# Changing a minibinder against a Toprim domain-containing protein

The surface this binder covers is formed by a loop and neighbouring helices of a Toprim domain-containing protein from a Candidatus Woesearchaeota archaeon. Leucines, a proline and two aromatic rings make a largely hydrophobic patch, with lysines at its margins. The binder is a helical minibinder of 65 residues.

Target sequence: MEIEQLINNYKDFLVIVEGQKDCQCLQHLGFTHILILNKPLFAVVEEVVAQQPQKVVLLTDLDTAGKKLYRYLYKHLTRHGIPVDDTLRHFLFKETPVRQIEGLCSYLGLHKL

Starting binder sequence: NERQRKLLNILYPLAKEVYGENSSFYQGSVAFFSDPEIQKSDDLFYFNARMVAKSIKKQRRRLAQ

In silico complex, binder last:
Amino acid sequence: MEIEQLINNYKDFLVIVEGQKDCQCLQHLGFTHILILNKPLFAVVEEVVAQQPQKVVLLTDLDTAGKKLYRYLYKHLTRHGIPVDDTLRHFLFKETPVRQIEGLCSYLGLHKL
Amino acid sequence: NERQRKLLNILYPLAKEVYGENSSFYQGSVAFFSDPEIQKSDDLFYFNARMVAKSIKKQRRRLAQ
């Protein structure tokens, strides 16, 4: 499966990212429901639970610090019954050199606009 | 640890002043940073401390309008 096809499969789900630059990249890729971690994690969890999404995709950065954010969000969202889908995150880690989500657009050659 | 405690001694009074002692934000922040899972991880602790500080600045500007 090509990375563009995989991204297309997930662009309509709620996606959580660390910052504004990550958000801008995912917007260029067609993601329509992006939540930025711009408040404490307890408040982010409350907001996501209140939204009751069908599932959530966690795209915090794939470095050491981003994995800790991922583990916290995964634990607390699933504890409240919110399904978390790991497929895209796992693919990026295993099949690409991308470790900062904002770098995904450069990796895919989306450097205009 | 001592560095974490010093930071909370700055952030808690500010959050209390700006949001109020009875606010979900202040009470949620106190509960969050009291959790050993958070205290054991500098990455989680300082990320969330930055977000509390950022939230305080936003709230202070909104109140000052």
């Amino acid at each position: 499966m090509e990375i563009e096809q995989l991204i297309n499969n997930y662009k309509d789900f709620l996606v959580i990212v660390e910052g504004q630059k990550d958000c801008q990249c995912l917007q260029h890729l067609g993601f329509t429901h992006i939540l930025i971690l711009n408040k404490p994690l307890f408040a982010v969890v409350e907001e996501v639970v209140a939204q009751q999404p069908q599932k959530v995709v966690l795209l915090t950065d794939l470095d050491t610090a981003g994995k800790k954010l991922y583990r916290y969000l995964y634990k607390h969202l699933t504890r409240h019954g919110i399904p978390v889908d790991d497929t895209l995150r796992h693919f990026l880690f295993k099949e690409t050199p991308v470790r900062q989500i904002e770098g995904l657009c450069s990796y895919l050659g989306l450097h205009k606009l | 640890n001592e560095r974490q405690r010093k930071l909370l001694n700055i952030l808690y009074p500010l959050a209390k002043e700006v949001y109020g002692e009875n606010s979900s934000f202040y009470q949620g922040s106190v509960a969050f940073f009291s959790d050993p899972e958070i205290q054991k991880s500098d990455d989680l602790f300082y990320f969330n401390a930055r977000m509390v500080a950022k939230s305080i600045k936003k709230q202070r500007r909104r109140l000052a309008q």

All structures and effects described here come from computer prediction, and none has been confirmed by experiment.

In the starting design, the binder's second helix lays F25, S29 and F32 against the target's F42. Its third helix brings E37 and I38 to the target's K75 and Y72, respectively. Its fourth helix runs along the target's loop, L37 to P40, and the adjacent helical residues L41, A65, K68 and L69. Each trial changes the baseline, meaning the best design so far, and is compared with it. Every change is made in the binder.

1. With N22→D, the design is predicted to bind about as well as before. Position 22 lies in a binder loop, where neither asparagine nor aspartate makes steady contact with the target. The new negative charge has no evident partner across the interface, and the starting design remains the baseline.

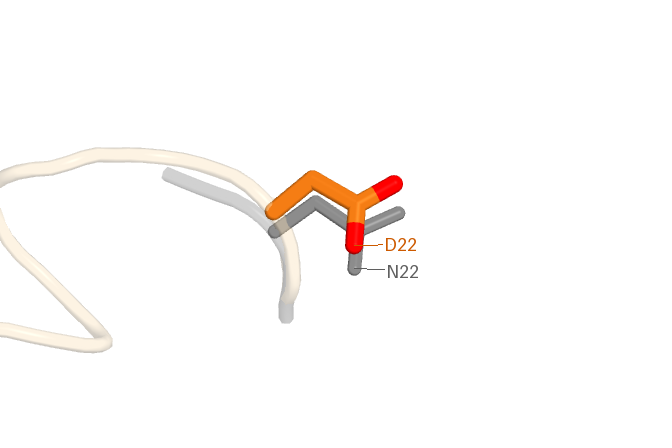
N22→D, with the old side chain in gray and the new in orange; target residues, blue in these close-ups, are too distant to appear here. Dashes in these pictures mark polar contacts in a single prediction; some don't hold up in repeat predictions, and the text doesn't count them.

2. Making L44→F and M51→Q together gives a design predicted to bind worse. Both positions are on the fourth helix. The binder's L44 rests on the target's K68 and L69, and phenylalanine extends this reach to L41 and Y72. Glutamine at 51 keeps methionine's contacts with the target's N38, K39 and P40 and adds a hydrogen bond to the K39 backbone. Nearby, however, the binder's D43 stops packing on target K68, and its F47 leaves target L37. The bulkier ring may displace its neighbours, although the paired changes cannot be separated here. Neither is kept.

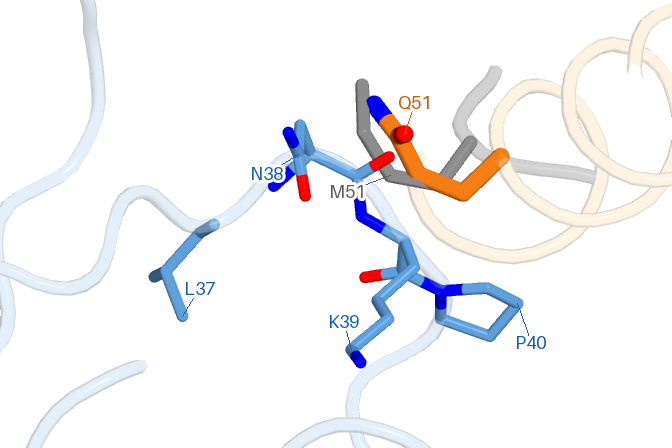
M51→Q beside the target's L37, N38, K39 and P40.

3. The single change S29→M is predicted to improve binding. This position on the second helix touches the target's F42 both before and after. Serine is short and polar, whereas methionine offers a flexible, nonpolar chain that can lie along an aromatic ring, so fuller coverage of F42 is a plausible explanation. M29 enters the baseline.

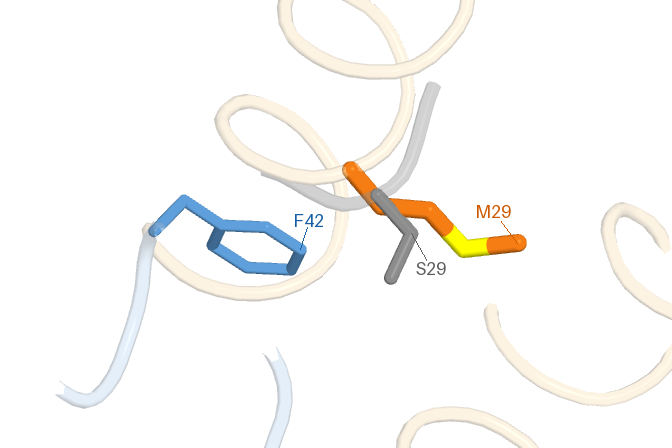
S29→M next to the target's F42.

4. F25→Y with F32→L leaves predicted binding essentially unchanged. Both second-helix residues keep their contact with the target's F42, but tyrosine at 25 gives up target P40, and leucine at 32 gives up target Y72. Meanwhile the binder's E37 and L44 come to pack on Y72, perhaps making up for the smaller side chain at 32. The combination is tolerated, but the baseline keeps both phenylalanines.

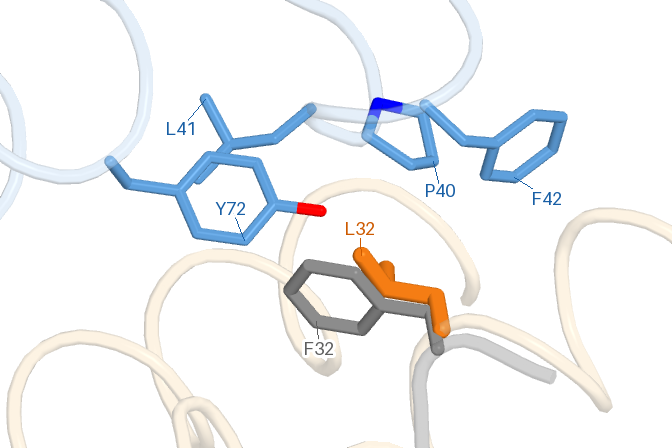
F32→L near the target's P40, L41, F42 and Y72.

5. A design carrying M29→Q and S41→D is predicted to bind much as the baseline does. Glutamine, similar in length to methionine, still lies against the target's F42. In a binder loop, S41 only grazes the target's K68, while aspartate packs against that lysine and forms a salt bridge. The binder's D43 loses touch with target A65. Either glutamine's length is enough at 29, or the salt bridge offsets a loss there. The baseline stands.

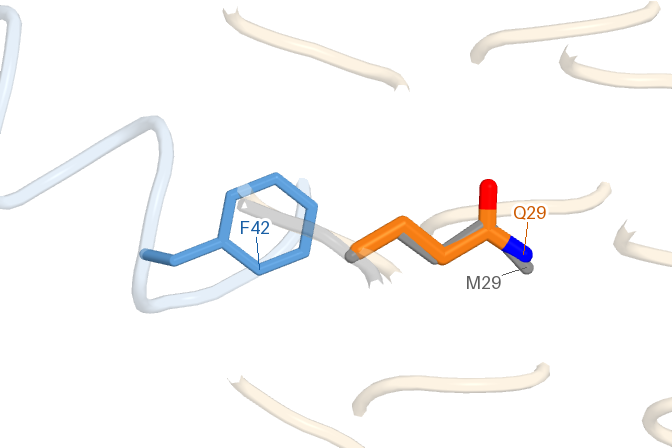
M29→Q against the target's F42.

6. Combining F33→Y with M51→Q yields a design predicted to bind better. Position 33, on the second helix, has no steady target contact with either ring. Glutamine at 51 again lies along the target's N38, K39 and P40 and hydrogen-bonds to the K39 backbone, something methionine's side chain cannot do. Packing also spreads: the binder's F32 gains target L41, L44 gains target Y72, and N48 gains target P40. An amide suits a loop with exposed backbone, but the credit belongs to the pair, and both changes are carried forward. The result also points to L44→F as the likelier liability in trial 2.

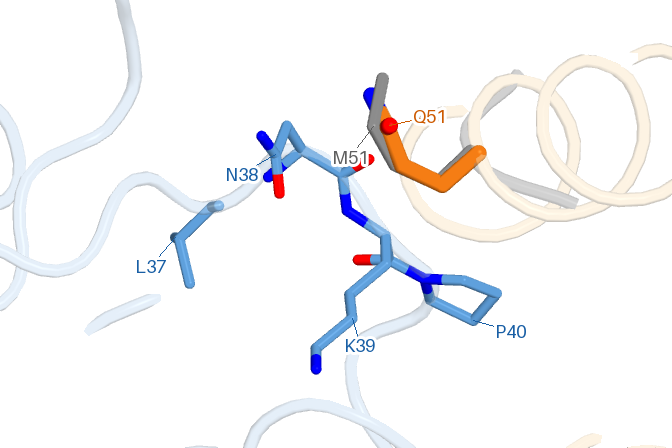
M51→Q alongside the target loop of L37, N38, K39 and P40.

7. Predicted binding worsens with M29→Y and D43→L. Tyrosine at 29 still contacts the target's F42. On the fourth helix, leucine at 43 packs against the target's A65, K68 and L69, but it cannot form aspartate's salt bridge with K68, and the binder's L44 loses its own contact with that lysine. Wider hydrophobic contact may be a poor exchange for a charge pair at the edge of the patch, though the rigid ring at 29 could also contribute. Both changes are dropped.

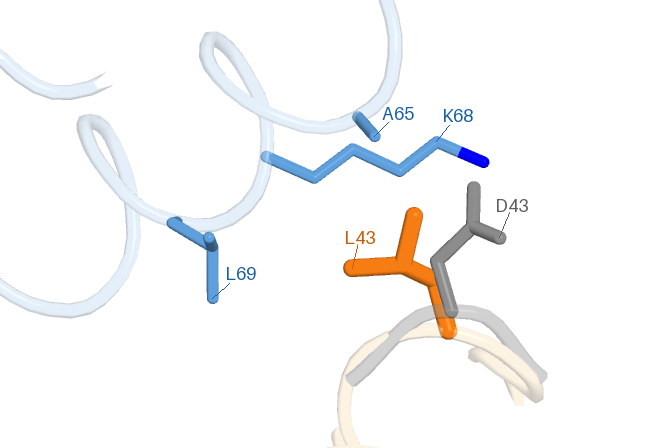
D43→L facing the target's A65, K68 and L69.

8. When F25→Y is paired with L44→Y, the design is predicted to bind much worse. In the baseline, the binder's F25 covers the target's P40 and F42, and its L44 sits among the target's K68, L69 and Y72. The variant cannot be placed reliably on the target, so its contacts cannot be interpreted. Since tyrosine at 25 is tolerated in trial 4, suspicion falls on position 44, where a ring also accompanies the decline in trial 2. That space may be too tight for an aromatic side chain. The baseline is retained.

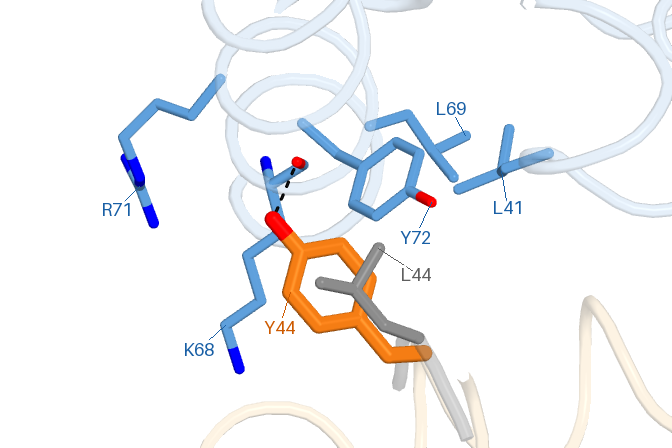
L44→Y with the target's L41, K68, L69, R71 and Y72.

9. N48→S and K58→L, taken together, are predicted to make binding worse. Both lie on the fourth helix. Serine preserves asparagine's hydrogen bond to the backbone of target L41 and its contact with P40, but no longer reaches F42. Leucine at 58 loses the lysine's faint contact with target N38. The binder's S24 gains a hydrogen bond to target E46, while its Q51 loses the one to the K39 backbone. Asparagine may therefore help both by filling space and by positioning a neighbour. Neither change is adopted.

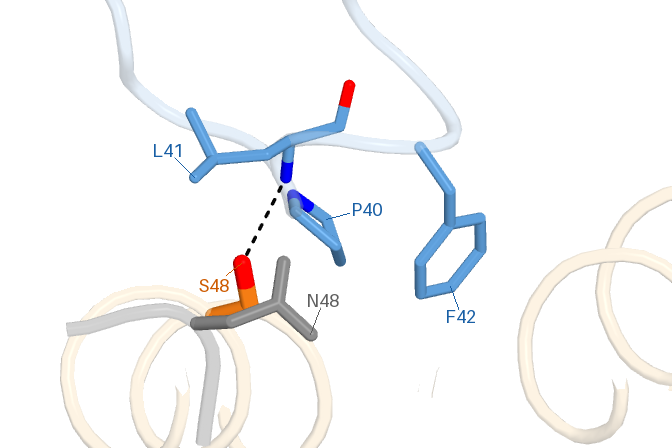
N48→S beside the target's P40, L41 and F42.

10. The design with F32→V and F47→Y is predicted to bind far worse. Valine at 32 keeps the target's F42 but falls short of L41 and Y72. Tyrosine at 47, on the fourth helix, retains phenylalanine's packing on the target's L37, L41 and L69 and adds hydrogen bonds to the backbone of L37 and K39. Yet the binder's M29 loses target F42, and its N48 loses both P40 and F42. The small valine may leave a gap, or the hydroxyl may shift the helix. The new hydrogen bonds do not rescue the pair, which is discarded.

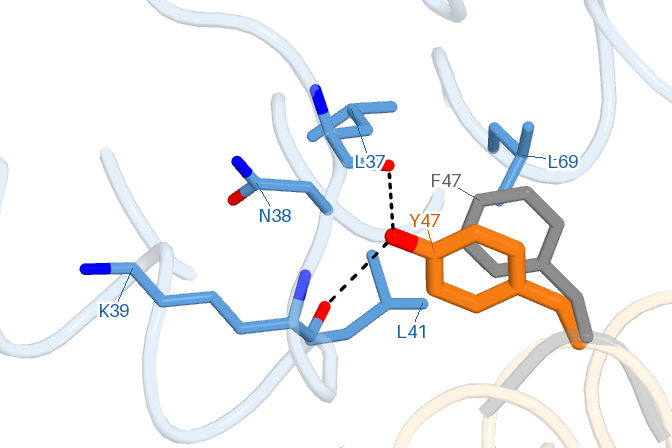
F47→Y among the target's L37, N38, K39, L41 and L69.

11. Q27→K makes no appreciable difference to predicted binding. Although position 27 belongs to the second helix, neither glutamine nor lysine there contacts the target steadily. An added positive charge away from the interface appears to matter little, and the baseline keeps Q27.

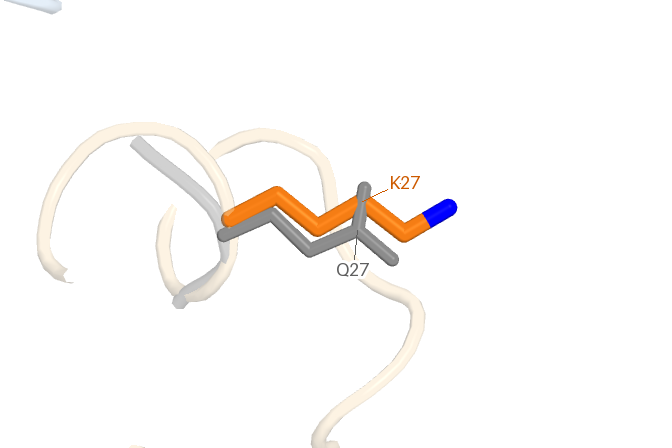
Q27→K, with no target residue near enough to be drawn.

12. With S34→E and K54→I, binding is predicted to stay about level. These positions, on the second and fourth helices respectively, have no lasting target contact before or after. The changes make the binder more negative without supplying a new interaction, and they are not carried forward.

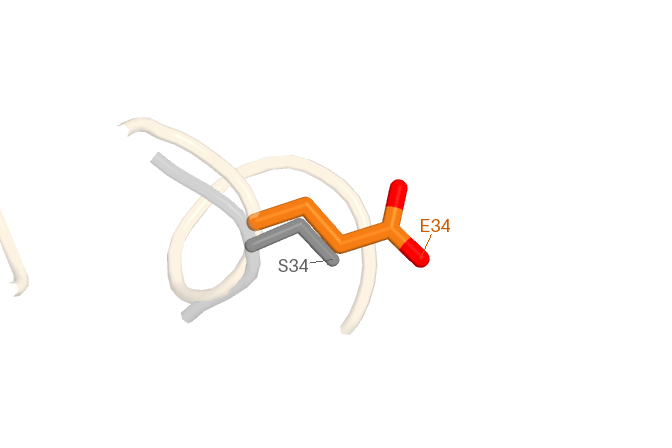
S34→E, which has no target residue close enough to show.

13. F47→A together with N48→S is predicted to bind much worse. Alanine removes the ring that lies among the target's L37, L41 and L69 and makes no steady contact in its place. Serine at 48 behaves as in trial 9, keeping its hydrogen bond to the L41 backbone but losing target F42, and the binder's Q51 again loses its backbone hydrogen bond. The decline is larger than in that trial, which suggests that leaving the leucine cluster uncovered is costly. The baseline is unchanged.

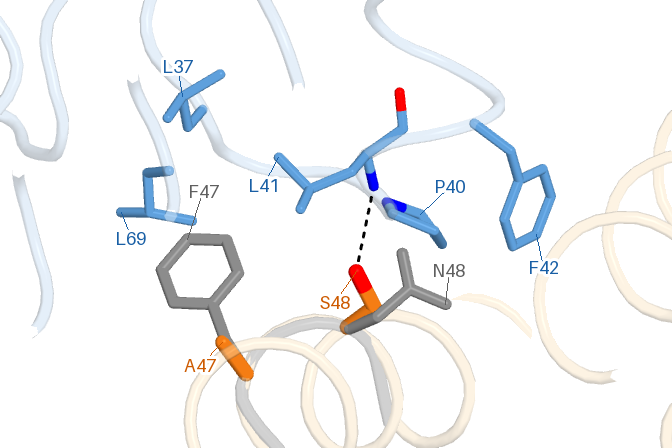
F47→A and N48→S opposite the target's L37, P40, L41, F42 and L69.

14. Q4→K with S34→E produces a design predicted to bind better. Neither position 4, on the first helix, nor position 34 touches the target steadily in either form. The only new contact is a hydrogen bond from the binder's S24 to the target's E46, and the contacts do not explain how these changes bring it about. Because S34→E is part of the neutral pair in trial 12, the gain may depend on K4 or on the combination. Both join the baseline.

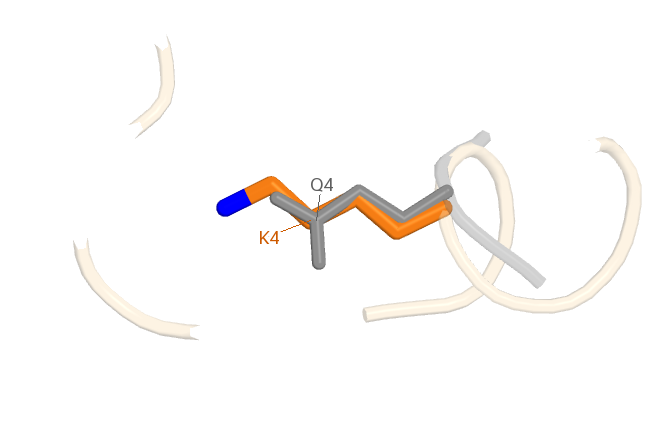
Q4→K, with no target residue within drawing range.

15. Introducing F25→D and F32→Y is predicted to make binding far worse. Tyrosine at 32 preserves the packing on the target's L41, F42 and Y72. Aspartate at 25, by contrast, loses target P40 and scarcely reaches F42. The binder also loses the hydrogen bonds from S24 to target E46 and from Q51 to the target's K39 backbone, along with V52's packing on F42. A short, charged side chain is a poor match for two nonpolar rings, making position 25 the likelier cause. The pair is set aside.

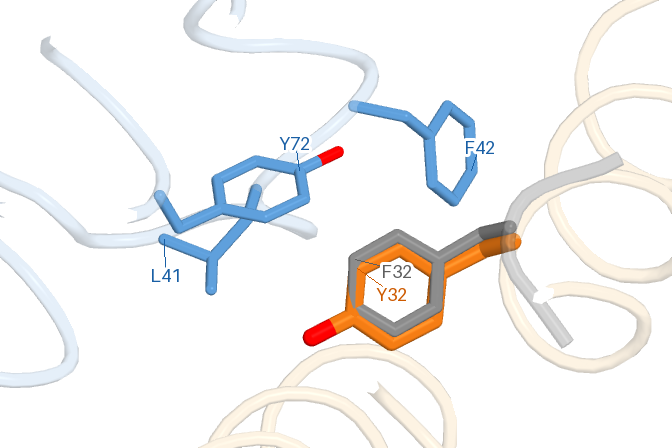
F32→Y against the target's L41, F42 and Y72.

16. With F25→L alone, the design is predicted to bind much worse. Where phenylalanine packs on the target's P40 and F42, leucine only brushes F42 and A43, and a new contact between the binder's N48 and target L41 does not compensate. Hydrophobicity by itself seems insufficient here. Given the tolerance of tyrosine in trial 4 and the decline with aspartate in trial 15, the position appears to need a broad aromatic face. F25 stays.

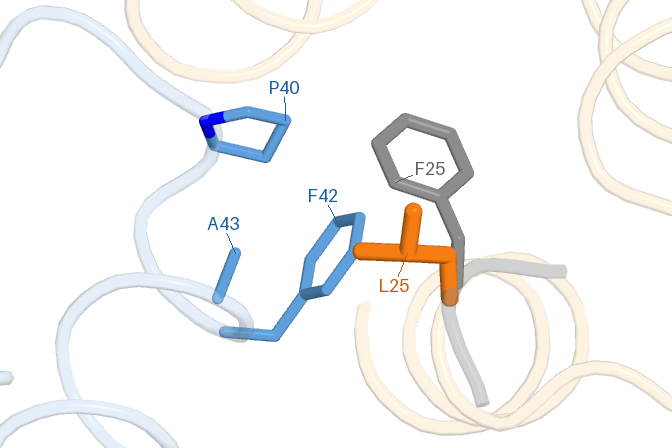
F25→L near the target's P40, F42 and A43.

17. E37→D with Q51→M is predicted to bind about as well as the baseline. On the third helix, the shorter aspartate loses glutamate's salt bridge and only just reaches the target's K75. Methionine at 51 keeps the packing on the target's N38, K39 and P40 without the backbone hydrogen bond. Neither polar interaction appears essential in this setting, which cautions against crediting Q51 alone for the gain in trial 6. The baseline remains in place.

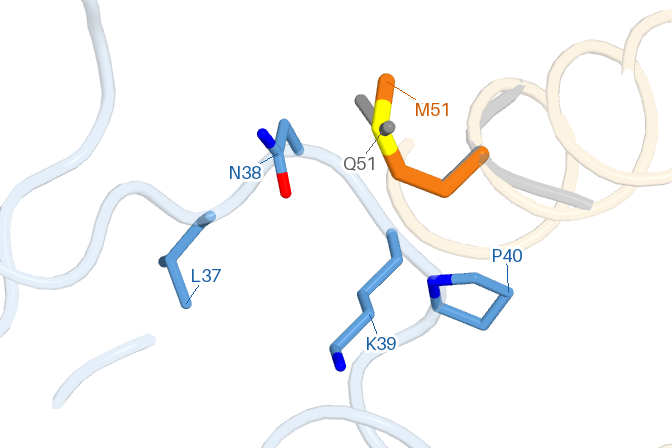
Q51→M beside the target's L37, N38, K39 and P40.

The best design overall is the one from trial 14, carrying Q4→K, S29→M, F33→Y, S34→E and M51→Q. Its interface is modelled with confidence, and it is predicted to bind far better than the starting design.

Final binder sequence: NERKRKLLNILYPLAKEVYGENSSFYQGMVAFYEDPEIQKSDDLFYFNARQVAKSIKKQRRRLAQ

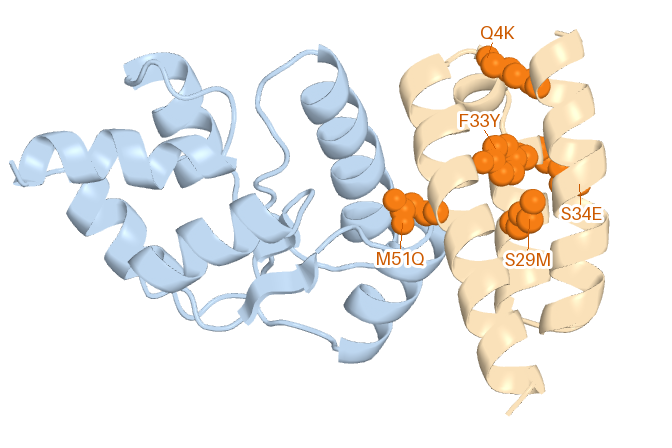
The final complex, with the target in pale blue, the binder in pale orange and the side chains that differ from the start as orange spheres.

For this target, the predictions favor close coverage of the hydrophobic patch. The clearest need is an aromatic ring at binder position 25, over the target's P40 and F42. Phenylalanine at 47 suits the cluster of target L37, L41 and L69. Methionine is preferred to serine at 29, against target F42, and phenylalanine at 32 spans target L41, F42 and Y72, though leucine is tolerated in one pairing. Leucine is the favored size at 44, between target K68, L69 and Y72.

Around this core, the predictions favor asparagine at binder position 48, which both packs and hydrogen-bonds to the target's L41 backbone, and aspartate at 43, opposite target K68. The polar contacts of the binder's Q51 and E37 seem more dispensable. The choices to avoid are leucine at 25 and, on the less direct evidence of paired changes, aspartate at 25, aromatic rings at 44, small side chains at 32, 47 or 48, and the loss of the charge at 43. Added hydrogen bonds or wider contacts are not favored when they come at the expense of the surrounding packing.